The target is a bacterial isochorismatase-like domain-containing protein, and the sequence here may be just one domain of it. The binder is a 113-residue nanobody.

Target sequence: MNALMVIDLLKDFLEPQGALYCGEAARQIIPFVTAKVTEFRQKEQPVIFIMDAHQKDDLEFNRFPVHCLAGSWGAELIDDLADQAEEYALAKKIFKQRYSGFYGTPLAENLRELAPEEVQVVGVCTNICVLYTVEELCNRDYKVVVYRQGVASFDLQAHNWALAQMESVLGTNVL

Starting nanobody: QVQLQESGGGLVQAGGSLRLSCAASGNADSLVLMGWYRQAPGKEREFVAAINYEGYTNYADSVKGRFTISRDNAKNTVYLQMNSLKPEDTAVYYCASILGGYWGQGTQVTVSS

Modelled complex:
């Protein structure tokens, strides 16, 4: 059994009016990500949505504009994924307040319970939340796949560097 | 890879206006989300306003309705129009490539009572 991890496919990152919009290149992953979620749903395999969800007084906002406030429009999954996340019984939402999907969340416990043979990763941004979450997956000895067509960043050079880092140093299978 | 040059700061009386400019150059990926931060003496730097390449804006609550951020993508220049200035707006104002992590040198804005 495999698990799909979908990182930060949220309106503040992927809609042009979003507070931390990552640019048009990042939107290009949406068809691949939606197809992959559908594939996992058809195979009755778990899908984990990792979702940035801050409180208004978060110290991160000293560095970034206010974004992904819990309960706000910006913290919602993009419309292309919202129905699947609500309707699929094996979909799980994990809310985070930092870069890694593990920090301060039940993700580690949830993954131990699922015991997936392989964790497949899509999301944004490749060099930030994706990289730091993949690093923690690898520290826990999970077999990890990262899909090139399913990850993006606002910065192409950082994107390419992060993919190489995940492959050559972390030992992930970058497809 | 990104160079940011602020201008337009100065001394102004309370209730007055100033317009800051930020000339940007370098890697276009890093210029997608541009903004302004400010730092008063003895305080942490705080977010003021941001604008993305498409023209959508975001503002700190303390400046909403008084400040307007805009950009000219052809000139790679970002502007901050500051109206109804108050003494508490006194700070060094920094232009930023927010996602790229680049900062300008800052320009002083002083609002006298």
């Amino acid at each position: 059994m495999n698990a799909l991890m979908v990182i930060d496919l949220l309106k503040d990152f992927l809609e042009p009016q979003g507070a931390l919009y990552c640019g048009e290149a990042a939107r290009q992953i949406i068809p691949f990500v939606t197809a992959k979620v559908t594939e996992f749903r058809q195979k009755e395999q778990p899908v984990i949505f990792i979702m940035d969800a801050h409180q208004k007084d978060d110290l991160e906002f000293n560095r970034f504009p206010v974004h992904c406030l819990a309960g706000s429009w910006g913290a919602e999954l993009i419309d292309d994924l919202a129905d699947q996340a609500e309707e699929y019984a094996l979909a799980k939402k994990i809310f985070k307040q930092r870069y890694s999907g593990f920090y301060g969340t039940p993700l580690a416990e949830n993954l131990r319970e699922l015991a997936p043979e392989e964790v497949q990763v899509v999301g944004v941004c490749t060099n930030i939340c994706v990289l730091y979450t993949v690093e923690e997956l690898c520290n826990r000895d999970y077999k990890v796949v990262v899909y090139r067509q399913g990850v993006a960043s606002f910065d192409l050079q950082a994107h390419n560097w992060a993919l190489a880092q995940m492959e050559s140093v972390l030992g992930t299978n970058v497809l | 890879q990104v160079q940011l040059q602020e201008s337009g700061g100065g001394l102004v009386q309370a209730g007055g206006s100033l317009r800051l400019s930020c000339a940007a150059s370098g890697n276009a990926d890093s210029l997608v989300l541009m903004g302004w931060y400010r730092q008063a003496p003895g305080k942490e730097r705080e977010f003021v306003a941001a604008i993305n390449y498409e023209g959508y804006t975001n503002y700190a609550d303390s400046v909403k309705g008084r400040f307007t951020i805009s950009r000219d993508n052809a000139k790679n220049t970002v502007y901050l129009q500051m109206n109804s200035l108050k003494p508490e707006d006194t700070a060094v104002y920094y232009c930023a490539s927010i996602l790229g992590g680049y900062w300008g040198q800052g320009t002083q804005v002083t609002v006298s009572s």

The site is mostly loop, drawn chiefly from target residues Pro16 to Gly23, Phe61 to Val66, and Phe154 to Gln157. Numbering is sequential along each chain and follows no antibody scheme. All structures and binding effects are computed rather than measured. Each mutant is built on and compared with the baseline, the best design so far.

## Mutant 1: Asp29→Glu

Given Asp29→Glu in CDR1, the mutant is expected to fall short of the baseline in binding the target. The binder's Asp29 lies against target Asp155, despite their like charges, and hydrogen-bonds to the backbone of target Leu156. Glutamate keeps the repulsion and may be too long for that bond, but the mutant cannot be placed reliably enough to tell. Asp29 stays.

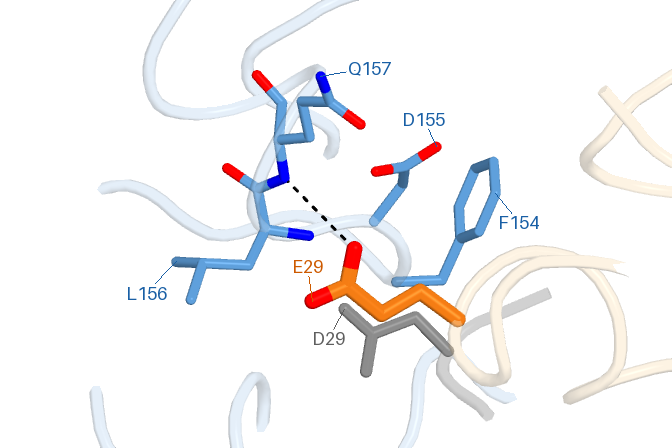
Asp29→Glu, with the old side chain in gray, the new one in orange and target residues Phe154 to Gln157 in blue. Each close-up shows one of several predicted models, with close polar atoms joined by dashes; the text goes by what most predictions agree on, which may be fewer bonds.

## Mutant 2: Asn52→Ala and Tyr56→Ser

Asn52→Ala and Tyr56→Ser in CDR2: a much poorer predicted binder than the baseline. The binder's Asn52 hydrogen-bonds to the backbone of target Pro16, while its Tyr56 rests on target Pro16 and Gln17. Shortening both plausibly releases this loop, though no dependable pose emerges and their effects cannot be separated. Neither is kept.

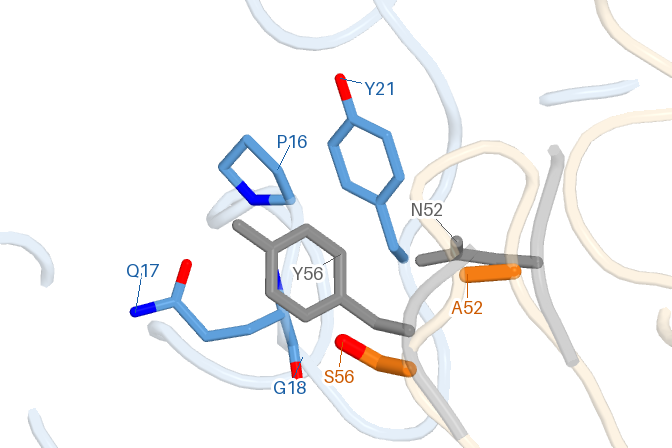
Asn52→Ala and Tyr56→Ser beside target Pro16, Gln17, Gly18 and Tyr21.

## Mutant 3: Ala50→Leu

It would seem that Ala50→Leu in CDR2 leaves predicted affinity far lower. The alanine only grazes target Pro65, and with leucine the model finds no convincing arrangement of the complex. The gap is probably too small for three more carbons, so the baseline stands.

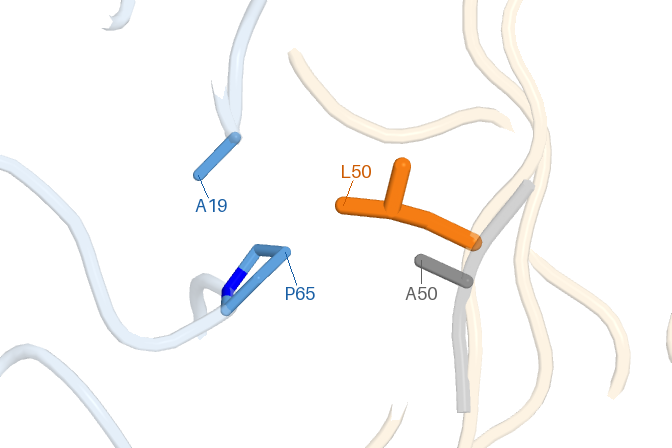
Ala50→Leu near target Ala19 and Pro65.

## Mutant 4: Tyr56→His and Ile98→Trp

The thing to know about Tyr56→His with Ile98→Trp is that the pair greatly weakens the modelled interaction. Histidine offers target Pro16 and Gln17 a smaller, more polar ring, while tryptophan adds considerable bulk where Ile98, in CDR3, meets target Pro65. Either could be responsible, and the mutant's placement is uncertain. Both are dropped.

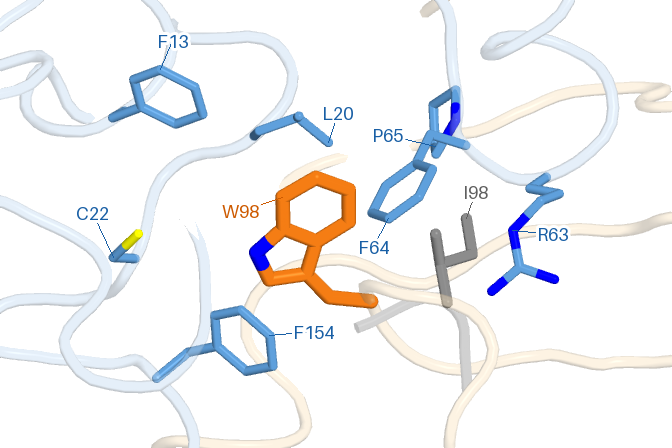
Ile98→Trp among target residues including Leu20, Phe64, Pro65 and Phe154.

## Mutant 5: Tyr56→Leu and Gly100→Asp

If we introduce Tyr56→Leu and Gly100→Asp, we see much looser predicted binding, with no trustworthy pose. Leucine lacks the flat face that tyrosine presents to target Pro16. The binder's Gly100 brushes target Phe154, so an aspartate there might also be repelled by the target's neighbouring Asp155. The baseline is unchanged.

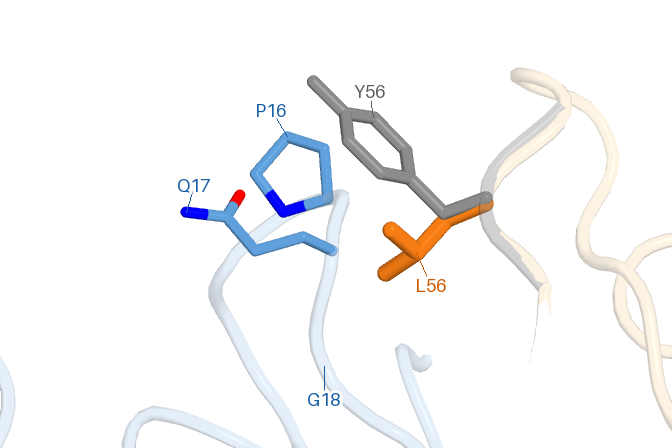
Tyr56→Leu, with the mutant laid onto the earlier design's pose, beside target Pro16, Gln17 and Gly18.

## Mutant 6: Ser30→Ile and Tyr53→Ser

The mutant carrying Ser30→Ile and Tyr53→Ser should, by prediction, bind more tightly than the baseline. In CDR1, Ile30 packs against target Asp155, which serine hardly reaches. In CDR2, Tyr53 has no consistent partner, and its replacement lightly touches target Tyr21.

Elsewhere, the binder's Leu99 picks up target Leu20, and its Asp29 loses both its backbone hydrogen bond and its unfavorable approach to target Asp155. The gain may reflect this resettling, and cannot be assigned to either substitution alone. Both enter the baseline.

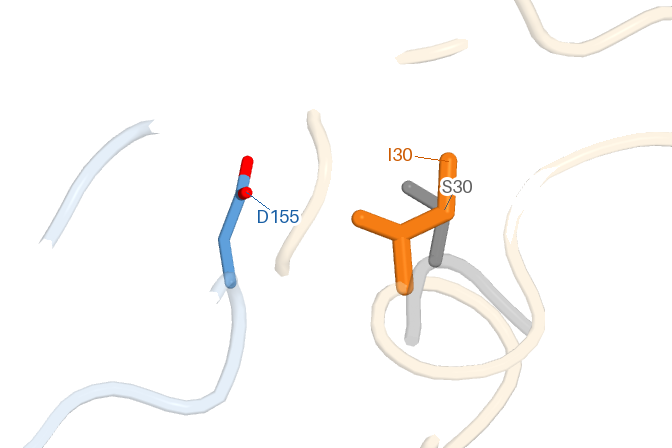
Ser30→Ile next to target Asp155.

## Mutant 7: Asn52→Arg and Tyr56→Asn

Given Asn52→Arg and Tyr56→Asn, the mutant is expected to fall far short of the baseline in binding. Its geometry is unresolved, but arginine seems too long to reproduce the hydrogen bond to the backbone of target Pro16, and asparagine too small to cover target Pro16 and Gln17 as a ring does. Neither goes forward.

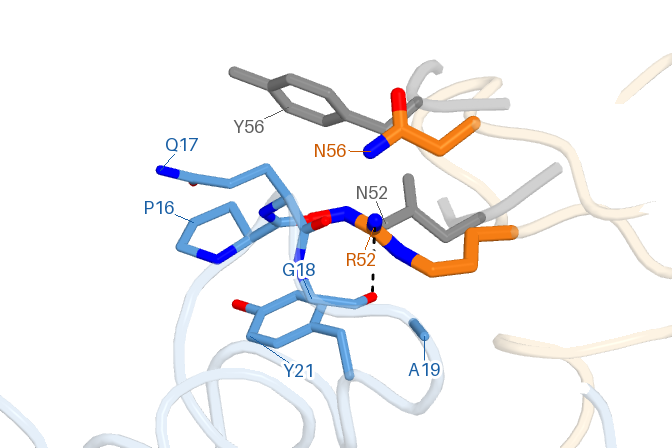
Asn52→Arg and Tyr56→Asn with target Pro16 to Ala19 and Tyr21.

## Mutant 8: Tyr56→Leu and Ile98→Tyr

Tyr56→Leu and Ile98→Tyr in the nanobody: computed to be a much poorer binder than the baseline. Position 56 again loses its ring, and a large aromatic replaces the isoleucine that now sits against target Phe64 and Pro65. Lost packing and crowding are both plausible, with no reliable structure to decide between them. Both substitutions are discarded.

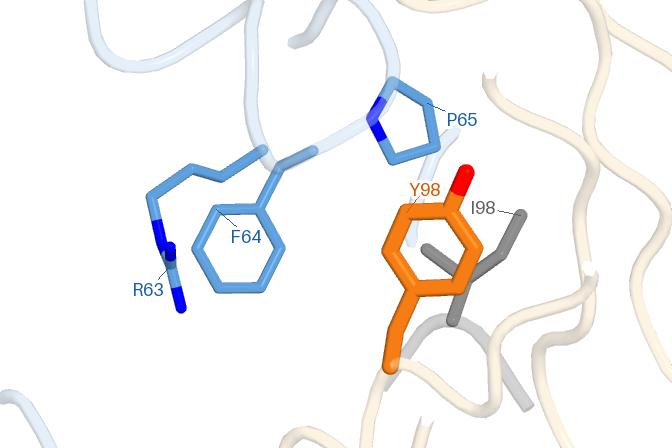
Ile98→Tyr beside target Arg63, Phe64 and Pro65.

## Mutant 9: Leu99→Met and Gly100→Ala

It would seem that Leu99→Met with Gly100→Ala, both in CDR3, leaves predicted affinity higher. Methionine keeps leucine's contacts with target Leu20 and Phe154 and adds target Phe64, suggesting that a longer, flexible chain fits this hydrophobic patch better. Position 100 trades a glancing contact with target Phe154 for one with Asp155.

The binder's Val32 also settles on target Gly23, and its Asp29 regains both the backbone bond and the nearby like charge, while its Glu44 loses a hydrogen bond to target Asn62. Methionine is the tempting explanation, but it is not tested alone. The pair joins the baseline.

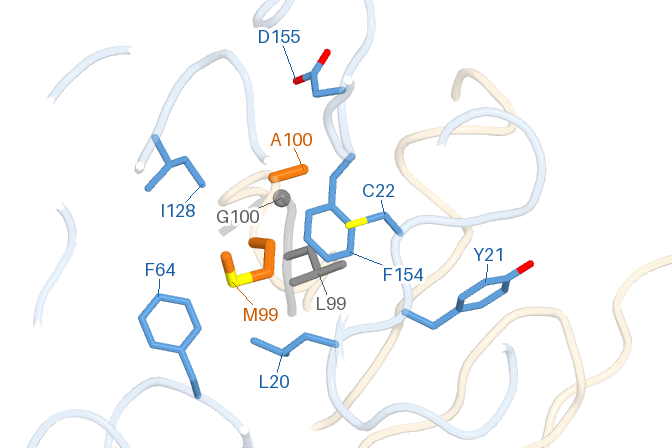
Leu99→Met and Gly100→Ala amid target residues including Leu20, Phe64, Phe154 and Asp155.

## Mutant 10: Asp29→Gly and Glu54→Tyr

The thing to know about Asp29→Gly with Glu54→Tyr is that together they weaken the predicted interaction. In CDR2, Tyr54 preserves glutamate's packing against target Pro16 and Tyr21 and adds a hydrogen bond to target Glu24. The binder's Gly29 escapes the charge repulsion, but gives up the bond to target Leu156 and merely skims target Phe154. These contacts do not clearly explain the loss, though glycine may loosen CDR1. Neither is retained.

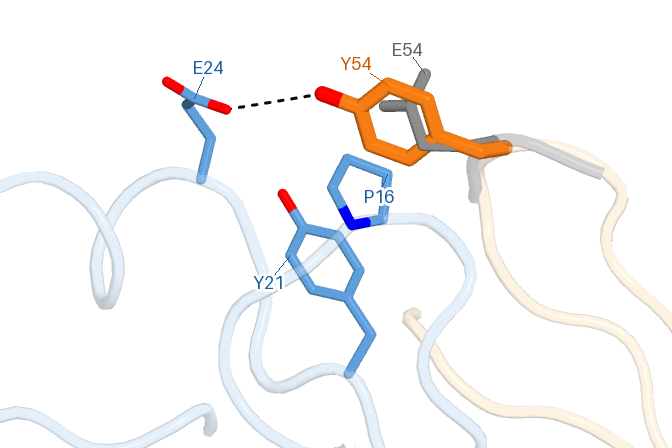
Glu54→Tyr with target Pro16, Tyr21 and Glu24.

## Mutant 11: Val32→Phe

If we introduce Val32→Phe in CDR1, the model shows looser binding. Valine lies on target Gly23, whereas phenylalanine reaches target Tyr21, Cys22 and Phe154, and the binder's Asp29 loses its interactions with target Asp155 and Leu156. The ring may win its broader contact by pushing CDR1 out of position. Val32 stays.

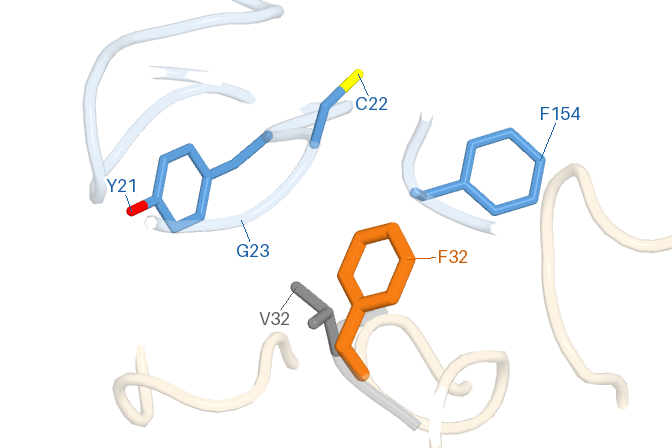
Val32→Phe beside target Tyr21, Cys22, Gly23 and Phe154.

## Mutant 12: Ile30→Ser

The Ile30→Ser mutant, which restores the starting residue, is predicted to bind more tightly than the baseline. Serine now hydrogen-bonds to target Asp155, where isoleucine only packs, and a hydroxyl is the more natural partner for an aspartate. The binder's Asp29 again loses its backbone bond and its closeness to that charge.

This hints that Tyr53→Ser drives the gain in mutant 6, although CDR3 has changed in between. Ser30 is carried forward.

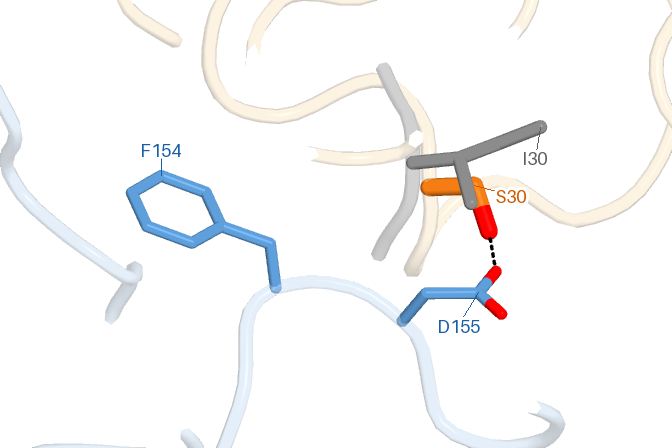
Ile30→Ser near target Phe154 and Asp155.

## Mutant 13: Ser30→Leu and Ile98→Val

Given Ser30→Leu and Ile98→Val, binding is expected to fall far below the baseline's. Leucine packs against target Phe154 and Asp155 but cannot make serine's hydrogen bond. Valine rests on target Pro65, replacing isoleucine's light contacts with target Phe64, Pro65 and Phe154.

The binder's Tyr102 also loses its hydrogen bond to target Asp155, and its Val32 and Leu33 lose packing with target Gly23 and Phe154, respectively. Depriving the aspartate of two polar partners is probably part of the cost. Both substitutions are rejected.

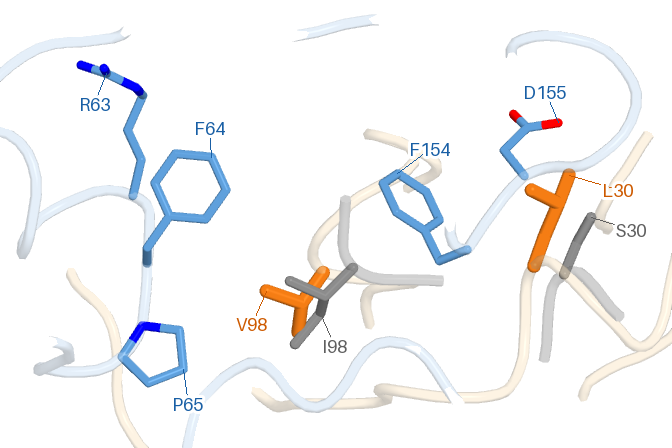
Ser30→Leu and Ile98→Val with target Arg63 to Pro65, Phe154 and Asp155.

## Mutant 14: Ser53→Gly and Ile98→Val

Ser53→Gly and Ile98→Val in the nanobody: a poorer predicted binder than the baseline. Glycine loses serine's faint contact with target Tyr21, and valine no longer reaches target Phe64. The binder's Glu54 also comes off target Tyr21.

As in mutant 13, the binder's Val32 and Tyr102 lose their hold on target Gly23 and Asp155. That casts suspicion on the shared valine without isolating it. The baseline stands.

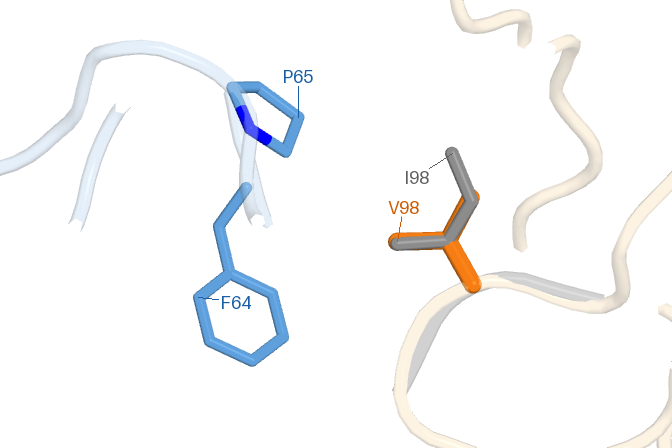
Ile98→Val beside target Phe64 and Pro65.

## Mutant 15: Ala50→Val

It would seem that Ala50→Val leaves computed affinity lower. Valine makes fuller contact with target Pro65 than alanine does, but the binder's Asn58 loses its own packing on that proline. Together with the leucine result, this suggests that bulk here wedges the surfaces apart. Ala50 stays.

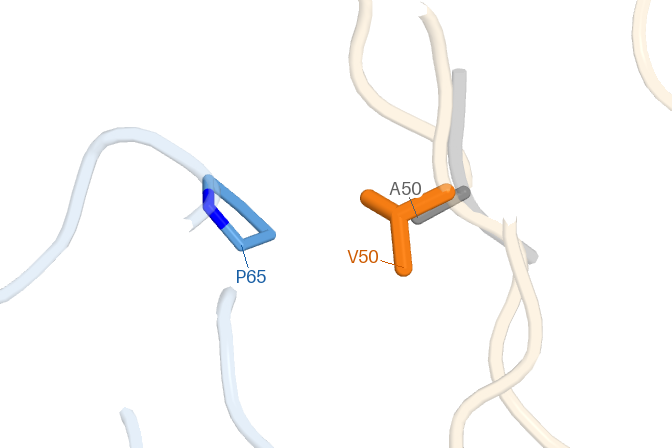
Ala50→Val next to target Pro65.

## The resulting design

The best design is mutant 12, which differs from the start by Tyr53→Ser, Leu99→Met and Gly100→Ala. It is predicted to bind far better than the starting nanobody, and its interface is modelled with confidence.

Final sequence: QVQLQESGGGLVQAGGSLRLSCAASGNADSLVLMGWYRQAPGKEREFVAAINSEGYTNYADSVKGRFTISRDNAKNTVYLQMNSLKPEDTAVYYCASIMAGYWGQGTQVTVSS

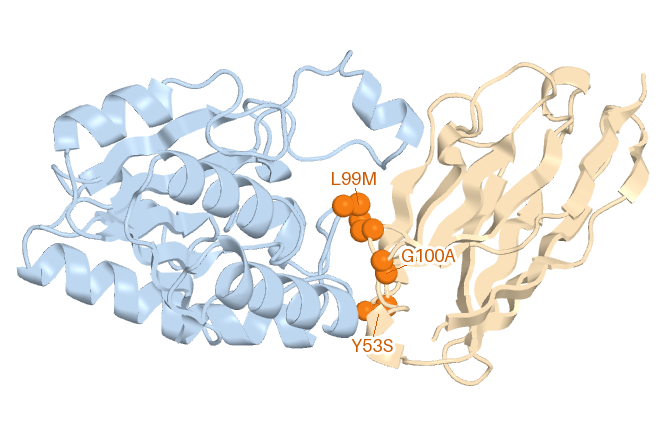
The whole final complex, with the target in pale blue, the binder in pale orange and side chains that differ from the start as orange spheres.

## What this target wants

The predictions favor hydrophobic side chains against target Leu20, Phe64 and Phe154: the binder's flexible Met99 reaches all three, with help from its Leu33. Next door, target Asp155 appears to prefer hydroxyl partners, supplied by the binder's Ser30 and Tyr102.

Along target Pro16 to Gly23, the favored binder keeps Asn52 for its hydrogen bond to the backbone, an aromatic Tyr56, and Glu54 and a compact Val32 for packing, with a small serine at 53. Every mutant replacing Tyr56 fares far worse, though each carries a second substitution. Target Asn62 to Pro65 is held by the binder's framework aromatics Tyr37 and Phe47, together with its Asn58.

On the binder, the predictions argue against enlarging Ala50 or Val32, lengthening Asp29, or trading the hydrogen bond of Ser30 for hydrocarbon. They also favor keeping Ile98, on the evidence of paired substitutions only. At this site, an extra contact is worth little if making it disturbs the neighbours.